# Minibinder variants against a bacterial HAD family hydrolase

Target, a bacterial HAD family hydrolase: MNIFFDVDQTLVHIDQHTNALRPGAREAMQRLKAAGHRVYVWSAAGLAHVERVVHLHGLSEWVDGMFDKDPRVEPRPDFIIDDDWFLVEKYGGHCVRQYRSVDPEDRELEAALQRLAELGHL

Starting minibinder: RRRRRGIVRWLERKARREGDSRTGRIIRLFLDKARRSGLSADFLYNVIRVEDPEIIADFERAQ

Structure prediction before any mutation:
Amino acid sequence: MNIFFDVDQTLVHIDQHTNALRPGAREAMQRLKAAGHRVYVWSAAGLAHVERVVHLHGLSEWVDGMFDKDPRVEPRPDFIIDDDWFLVEKYGGHCVRQYRSVDPEDRELEAALQRLAELGHL
Amino acid sequence: RRRRRGIVRWLERKARREGDSRTGRIIRLFLDKARRSGLSADFLYNVIRVEDPEIIADFERAQ
Repeated sequence: MNIFFDVDQTLVHIDQHTNALRPGAREAMQRLKAAGHRVYVWSAAGLAHVERVVHLHGLSEWVDGMFDKDPRVEPRPDFIIDDDWFLVEKYGGHCVRQYRSVDPEDRELEAALQRLAELGHL
Repeated sequence: RRRRRGIVRWLERKARREGDSRTGRIIRLFLDKARRSGLSADFLYNVIRVEDPEIIADFERAQ
């Protein structure tokens, strides 16, 4: 499947001083790749922002493509991981809690993968 | 840049008119994100245009 991650409040928190990576983000991408999925990252903030975050956190190895958030994107999303509940309703996927600050106890990306496992995709 | 000023006030008014509707809840989500992160009116406009273009269409029609 084509799995799309949002950036802000999904993979990183929004803080003017840091963009710390959400716990389990790298591991989630690794597991999805190992299971034969394709991993994409997109943002309403634009492609340059996606590229900066992916590079900053060394995620390029597990990311098959990066995009502006465009409903006509190719490849098309099969499953999105996003904090915006209405987008999850639109595209299908799993809604995560907004990642508002550094939280080592956060397990929301693990929950997204558990949802994929329940659906038979992991 | 031209008509993007005033979008925050317009969104606040529209959220009040919409109450607990789906549209009202979405607008409050955007306003909350903007306040927490200090987003400019231009940035907020572009994010909403991407994520829920119908809200932007309504804003533009009201101008």

All binding outcomes here are computed from predicted structures, and nothing is measured.

1. S37L changes a helix 2 serine that grazes target I14 and Q16. The prediction: a much worse binder. The variant has no reliable pose, perhaps because leucine is too bulky in this setting. The starting design remains the current lead.

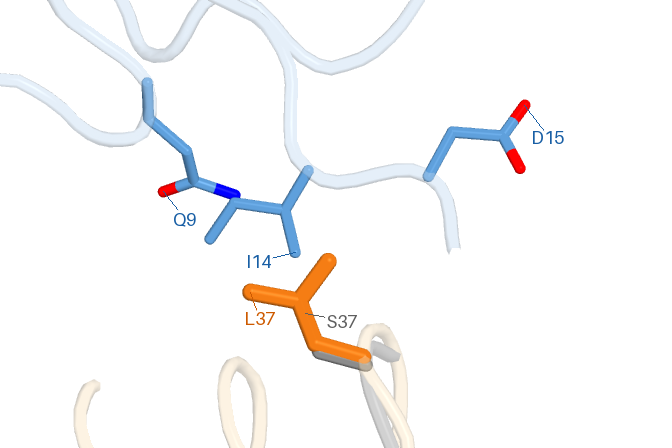
S37L overlaid on the earlier pose near target Q9, I14 and D15, with the old side chain gray, the new one orange and target residues blue. In every panel, a dashed line is a polar contact in that particular model; some don't hold up in repeat predictions, and the text doesn't count them.

2. F43R replaces a helix 3 phenylalanine that rests on target A45. The change is a large predicted loss for binding. No dependable complex emerges, and a charged side chain is probably a poor partner for alanine's nonpolar methyl group.

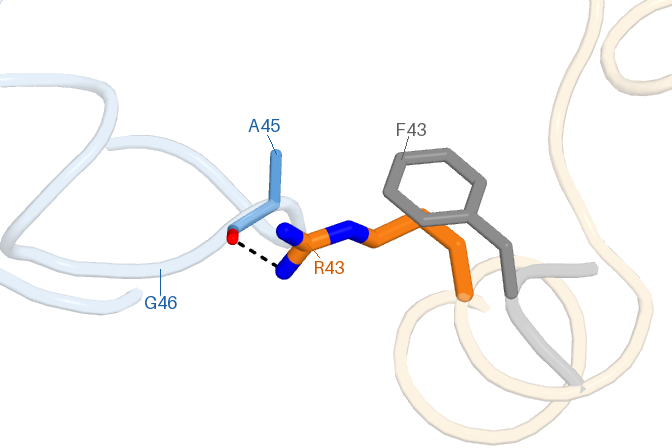
F43R beside target A45 and G46.

3. D52A changes a loop aspartate in marginal contact with target F86. In silico, the variant's affinity improves greatly over the current lead. Alanine also only brushes F86, so the gain may come from removing a negative charge beside a nonpolar ring. D52A is carried forward.

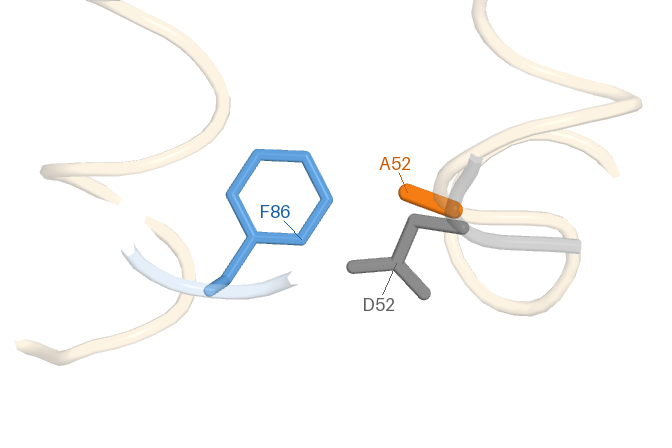
D52A beside target F86.

4. R36E reverses the charge of a helix 2 arginine that lies against target R100, although both are positive. Placed in the current lead, it shifts predicted binding very unfavorably. The pose is uncertain despite the prospect of a salt bridge, suggesting that arginine's reach and packing outweigh the repulsion.

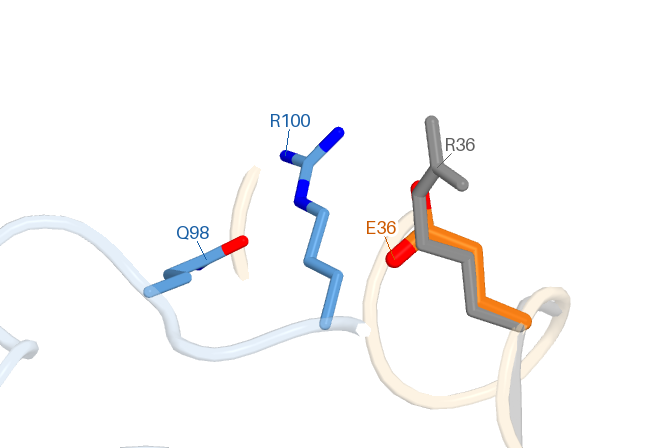
R36E overlaid on the earlier pose near target Q98 and R100.

5. K33N replaces a helix 2 lysine that forms salt bridges with target D83 and D84. The expectation is that it greatly weakens binding. The binder cannot be placed reliably, probably because a short, neutral amide cannot replace lysine at this acidic pair.

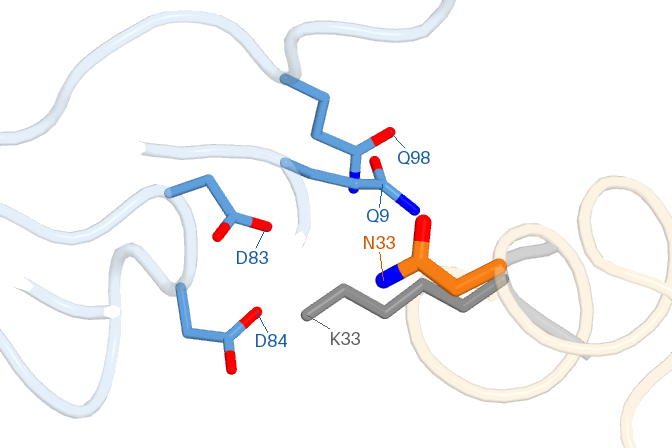
K33N overlaid on the earlier pose near target Q9, D83, D84 and Q98.

6. A52I enlarges the loop alanine that brushes target F86. Predicted affinity: a steep decline from the current lead. No clear binding mode remains, and the branched side chain may crowd the site or strain the loop.

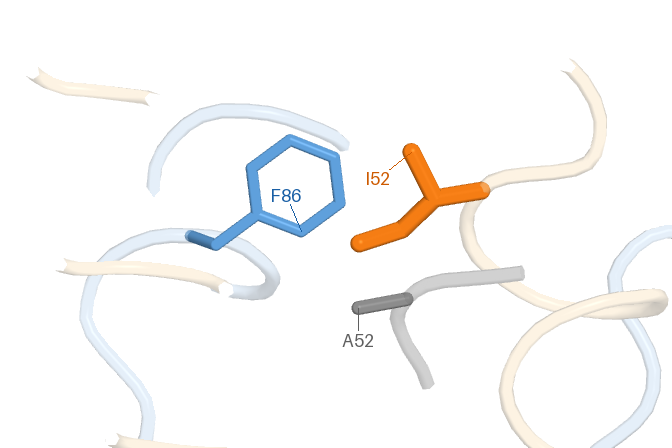
A52I beside target F86.

7. V50A trims a helix 3 valine that sits against target A44 and K69. The prediction: essentially no change in binding. Alanine keeps the A44 contact but not the one with K69, which therefore seems dispensable at this position. The current lead retains V50.

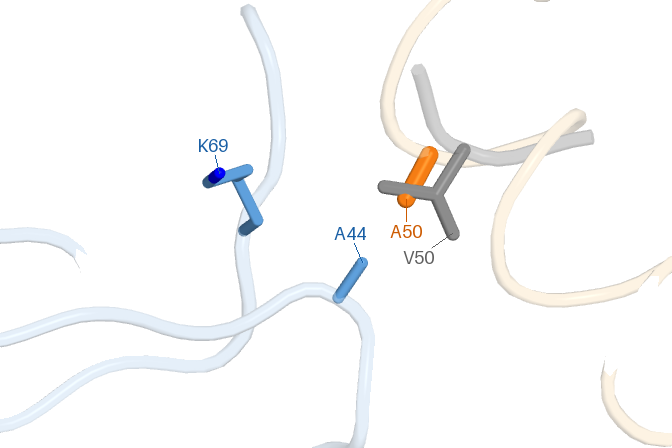
V50A beside target A44 and K69.

8. E51Y replaces a helix 3 glutamate that forms a salt bridge with target K69, contacts target A44, F86 and L87, and lies near the target's acidic D6 and D84. The change is a large loss for modelled binding. There is no trustworthy pose, plausibly because the salt bridge is gone and a bulky ring must fit in its place.

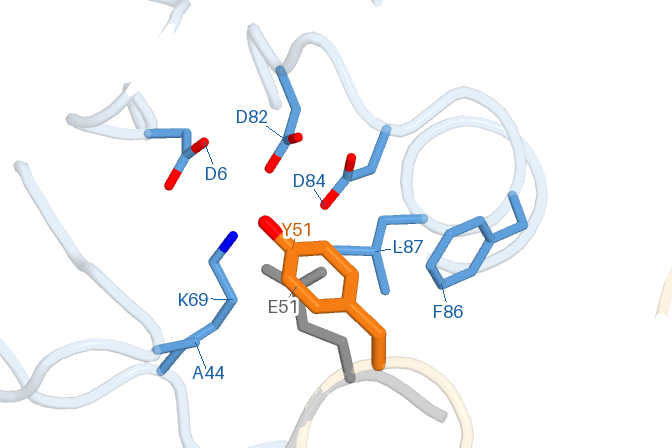
E51Y overlaid on the earlier pose among target D6, A44, K69, D84, F86 and L87.

9. F30D changes a helix 2 phenylalanine that leans on target F86. In silico, affinity falls far below that of the current lead. The complex is poorly defined. Aspartate likely forfeits nonpolar packing while bringing a negative charge toward target D84.

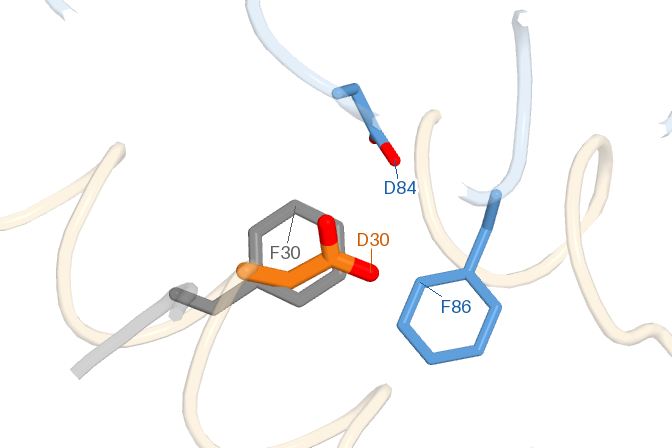
F30D beside target D84 and F86.

10. S37L is now made in the D52A background, where the serine sits against target I14. Here it shifts computed binding very unfavorably. No settled pose is found, possibly because I14 leaves too little room for leucine.

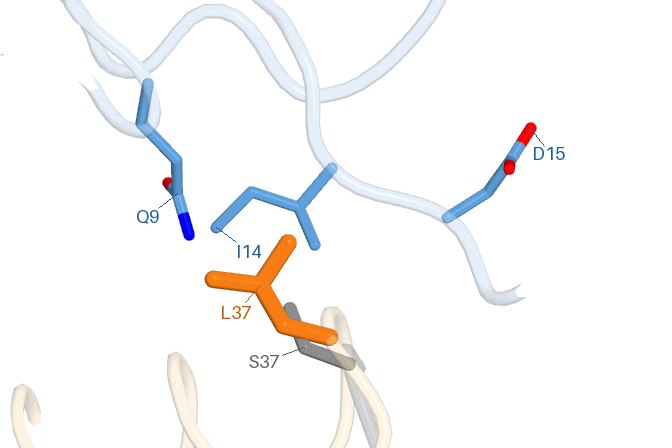
S37L overlaid on the earlier pose near target Q9, I14 and D15.

11. E51H changes the glutamate that pairs with target K69 and nestles among target A44, F86 and L87. It is expected to weaken binding sharply. The pose is again unreliable. With histidine and tyrosine faring alike, the position probably needs glutamate's charge, its slim shape or both.

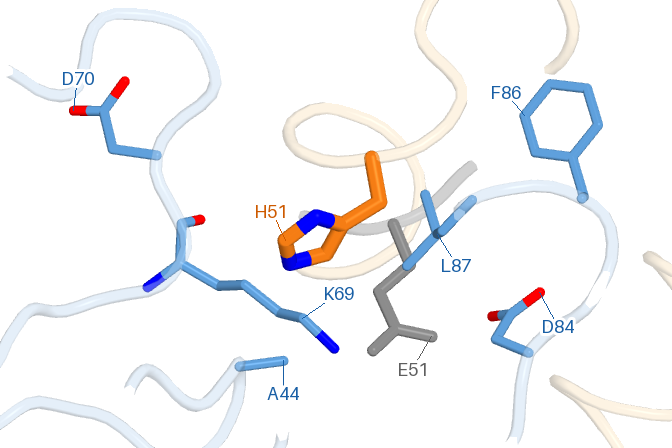
E51H among target A44, K69, D70, D84, F86 and L87.

12. F30M swaps the ring that meets target F86 for a flexible side chain. Predicted affinity: no real departure from the current lead. Methionine maintains the F86 contact, which, set against F30D, suggests that nonpolar bulk matters more than aromaticity. F30 stays in place.

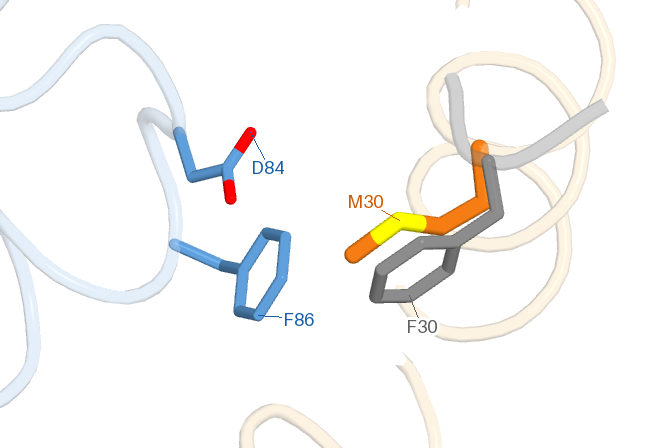
F30M beside target D84 and F86.

13. D32N neutralizes a helix 2 aspartate that forms a salt bridge with target R100. The prediction: a worse binder. Asparagine instead makes a hydrogen bond to target Q98, which apparently does not make up for the lost charge pair.

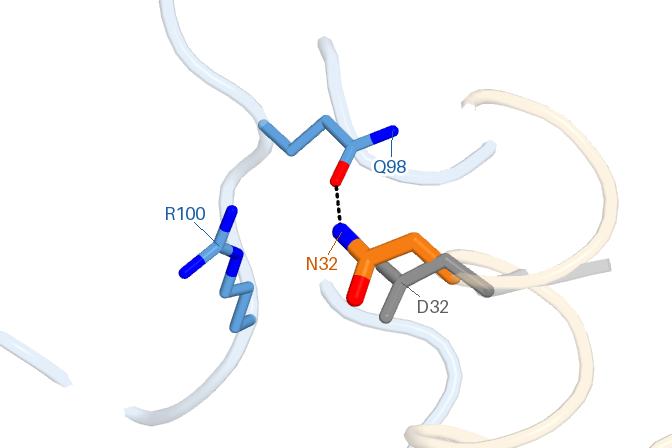
D32N beside target Q98 and R100.

14. L39W enlarges a loop leucine that has no persistent contact with the target. The change is a predicted gain for binding. Tryptophan makes no lasting contact either, and binder S37 no longer rests on target I14, so the contacts do not explain the gain. L39W joins D52A in the current lead.

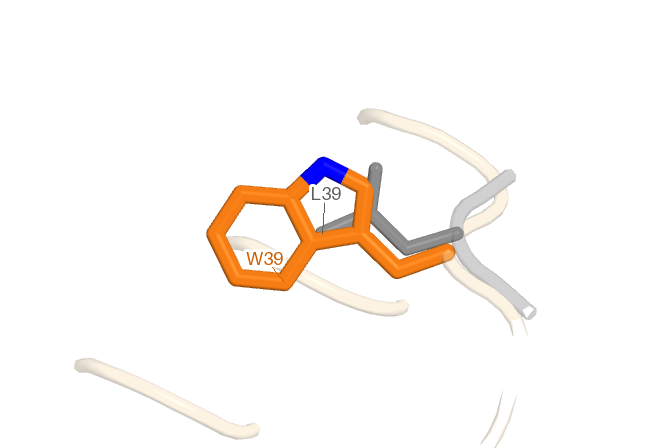
L39W, with no target residue close enough to be drawn.

15. V47L lengthens a helix 3 valine that presses against target A44. In silico, affinity declines relative to the current lead. Leucine still meets A44, so the contacts offer no clear reason, though the more compact valine may fit better.

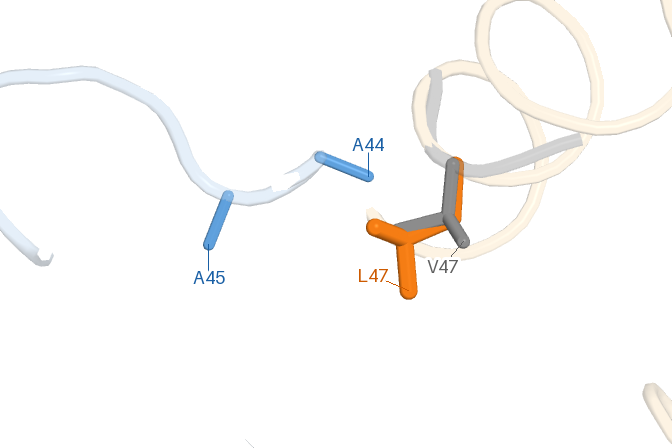
V47L beside target A44 and A45.

16. S37L is made with both D52A and L39W present, where the serine only skims target Q9. In this background it shifts predicted binding favorably. Leucine lightly touches target Q9 and I14, while binder K33 loses its packing against Q9. Only L39W separates this design from variant 10, so tryptophan may alter the local geometry enough to admit leucine. S37L is carried forward.

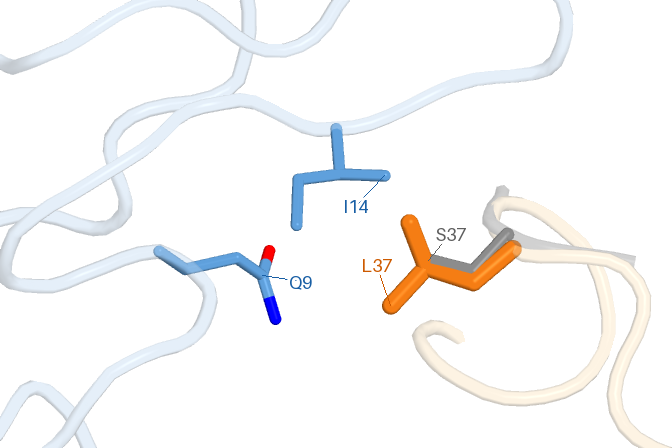
S37L beside target Q9 and I14.

17. A52T puts threonine in place of the loop alanine at the edge of target F86. The expectation is that it weakens binding severely. No convincing pose results. Threonine, like isoleucine, branches next to the backbone, a shape this loop may not accommodate. A52 is retained.

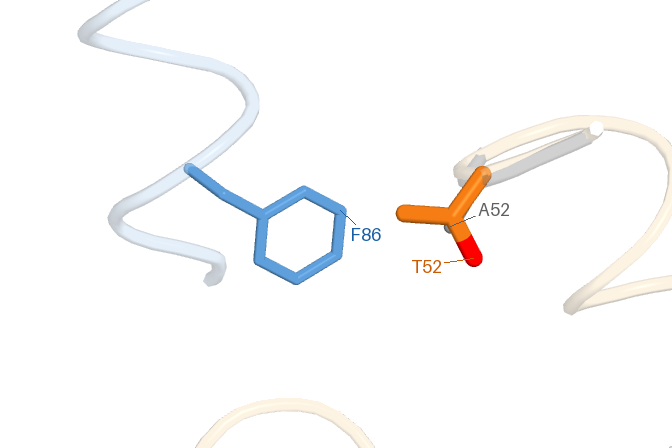
A52T overlaid on the earlier pose near target F86.

The best design overall is variant 16, which carries S37L, L39W and D52A. It has a confidently modelled interface and is predicted to bind far better than the start.

Final sequence: RRRRRGIVRWLERKARREGDSRTGRIIRLFLDKARRLGWSADFLYNVIRVEAPEIIADFERAQ

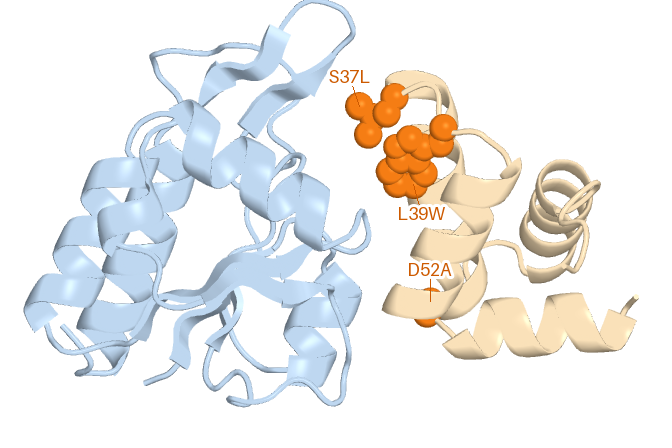
The whole final complex, with the target pale blue, the binder pale orange and the side chains that differ from the start as orange spheres.

The predictions favor a binder that covers the target's nonpolar residues and pairs with the charges around them. On binder helix 2, position 30 needs a sizeable nonpolar side chain against target F86, and phenylalanine and methionine serve about equally. Binder R22, R25 and I26 cover target W85, with R22 also pairing with target E89, though no variant tests them. On helix 3, F43 is preferred to arginine against target A45, and V47 to leucine against target A44, while position 50 accepts valine or alanine.

The favored charge pairs are binder K33 with target D83 and D84, binder E51 with target K69, and binder D32 with target R100. Binder position 36 prefers arginine to glutamate despite the nearby target R100. In the final model, this arginine also forms hydrogen bonds to target Q9 and Q98.

At the binder's margins, the predictions favor a small, uncharged alanine at 52, tryptophan at 39, and leucine at 37 only alongside that tryptophan. They argue against aspartate, isoleucine or threonine at 52, against putting charge into the nonpolar contacts at 30 and 43, and against giving up the salt bridges at 32, 33 and 51.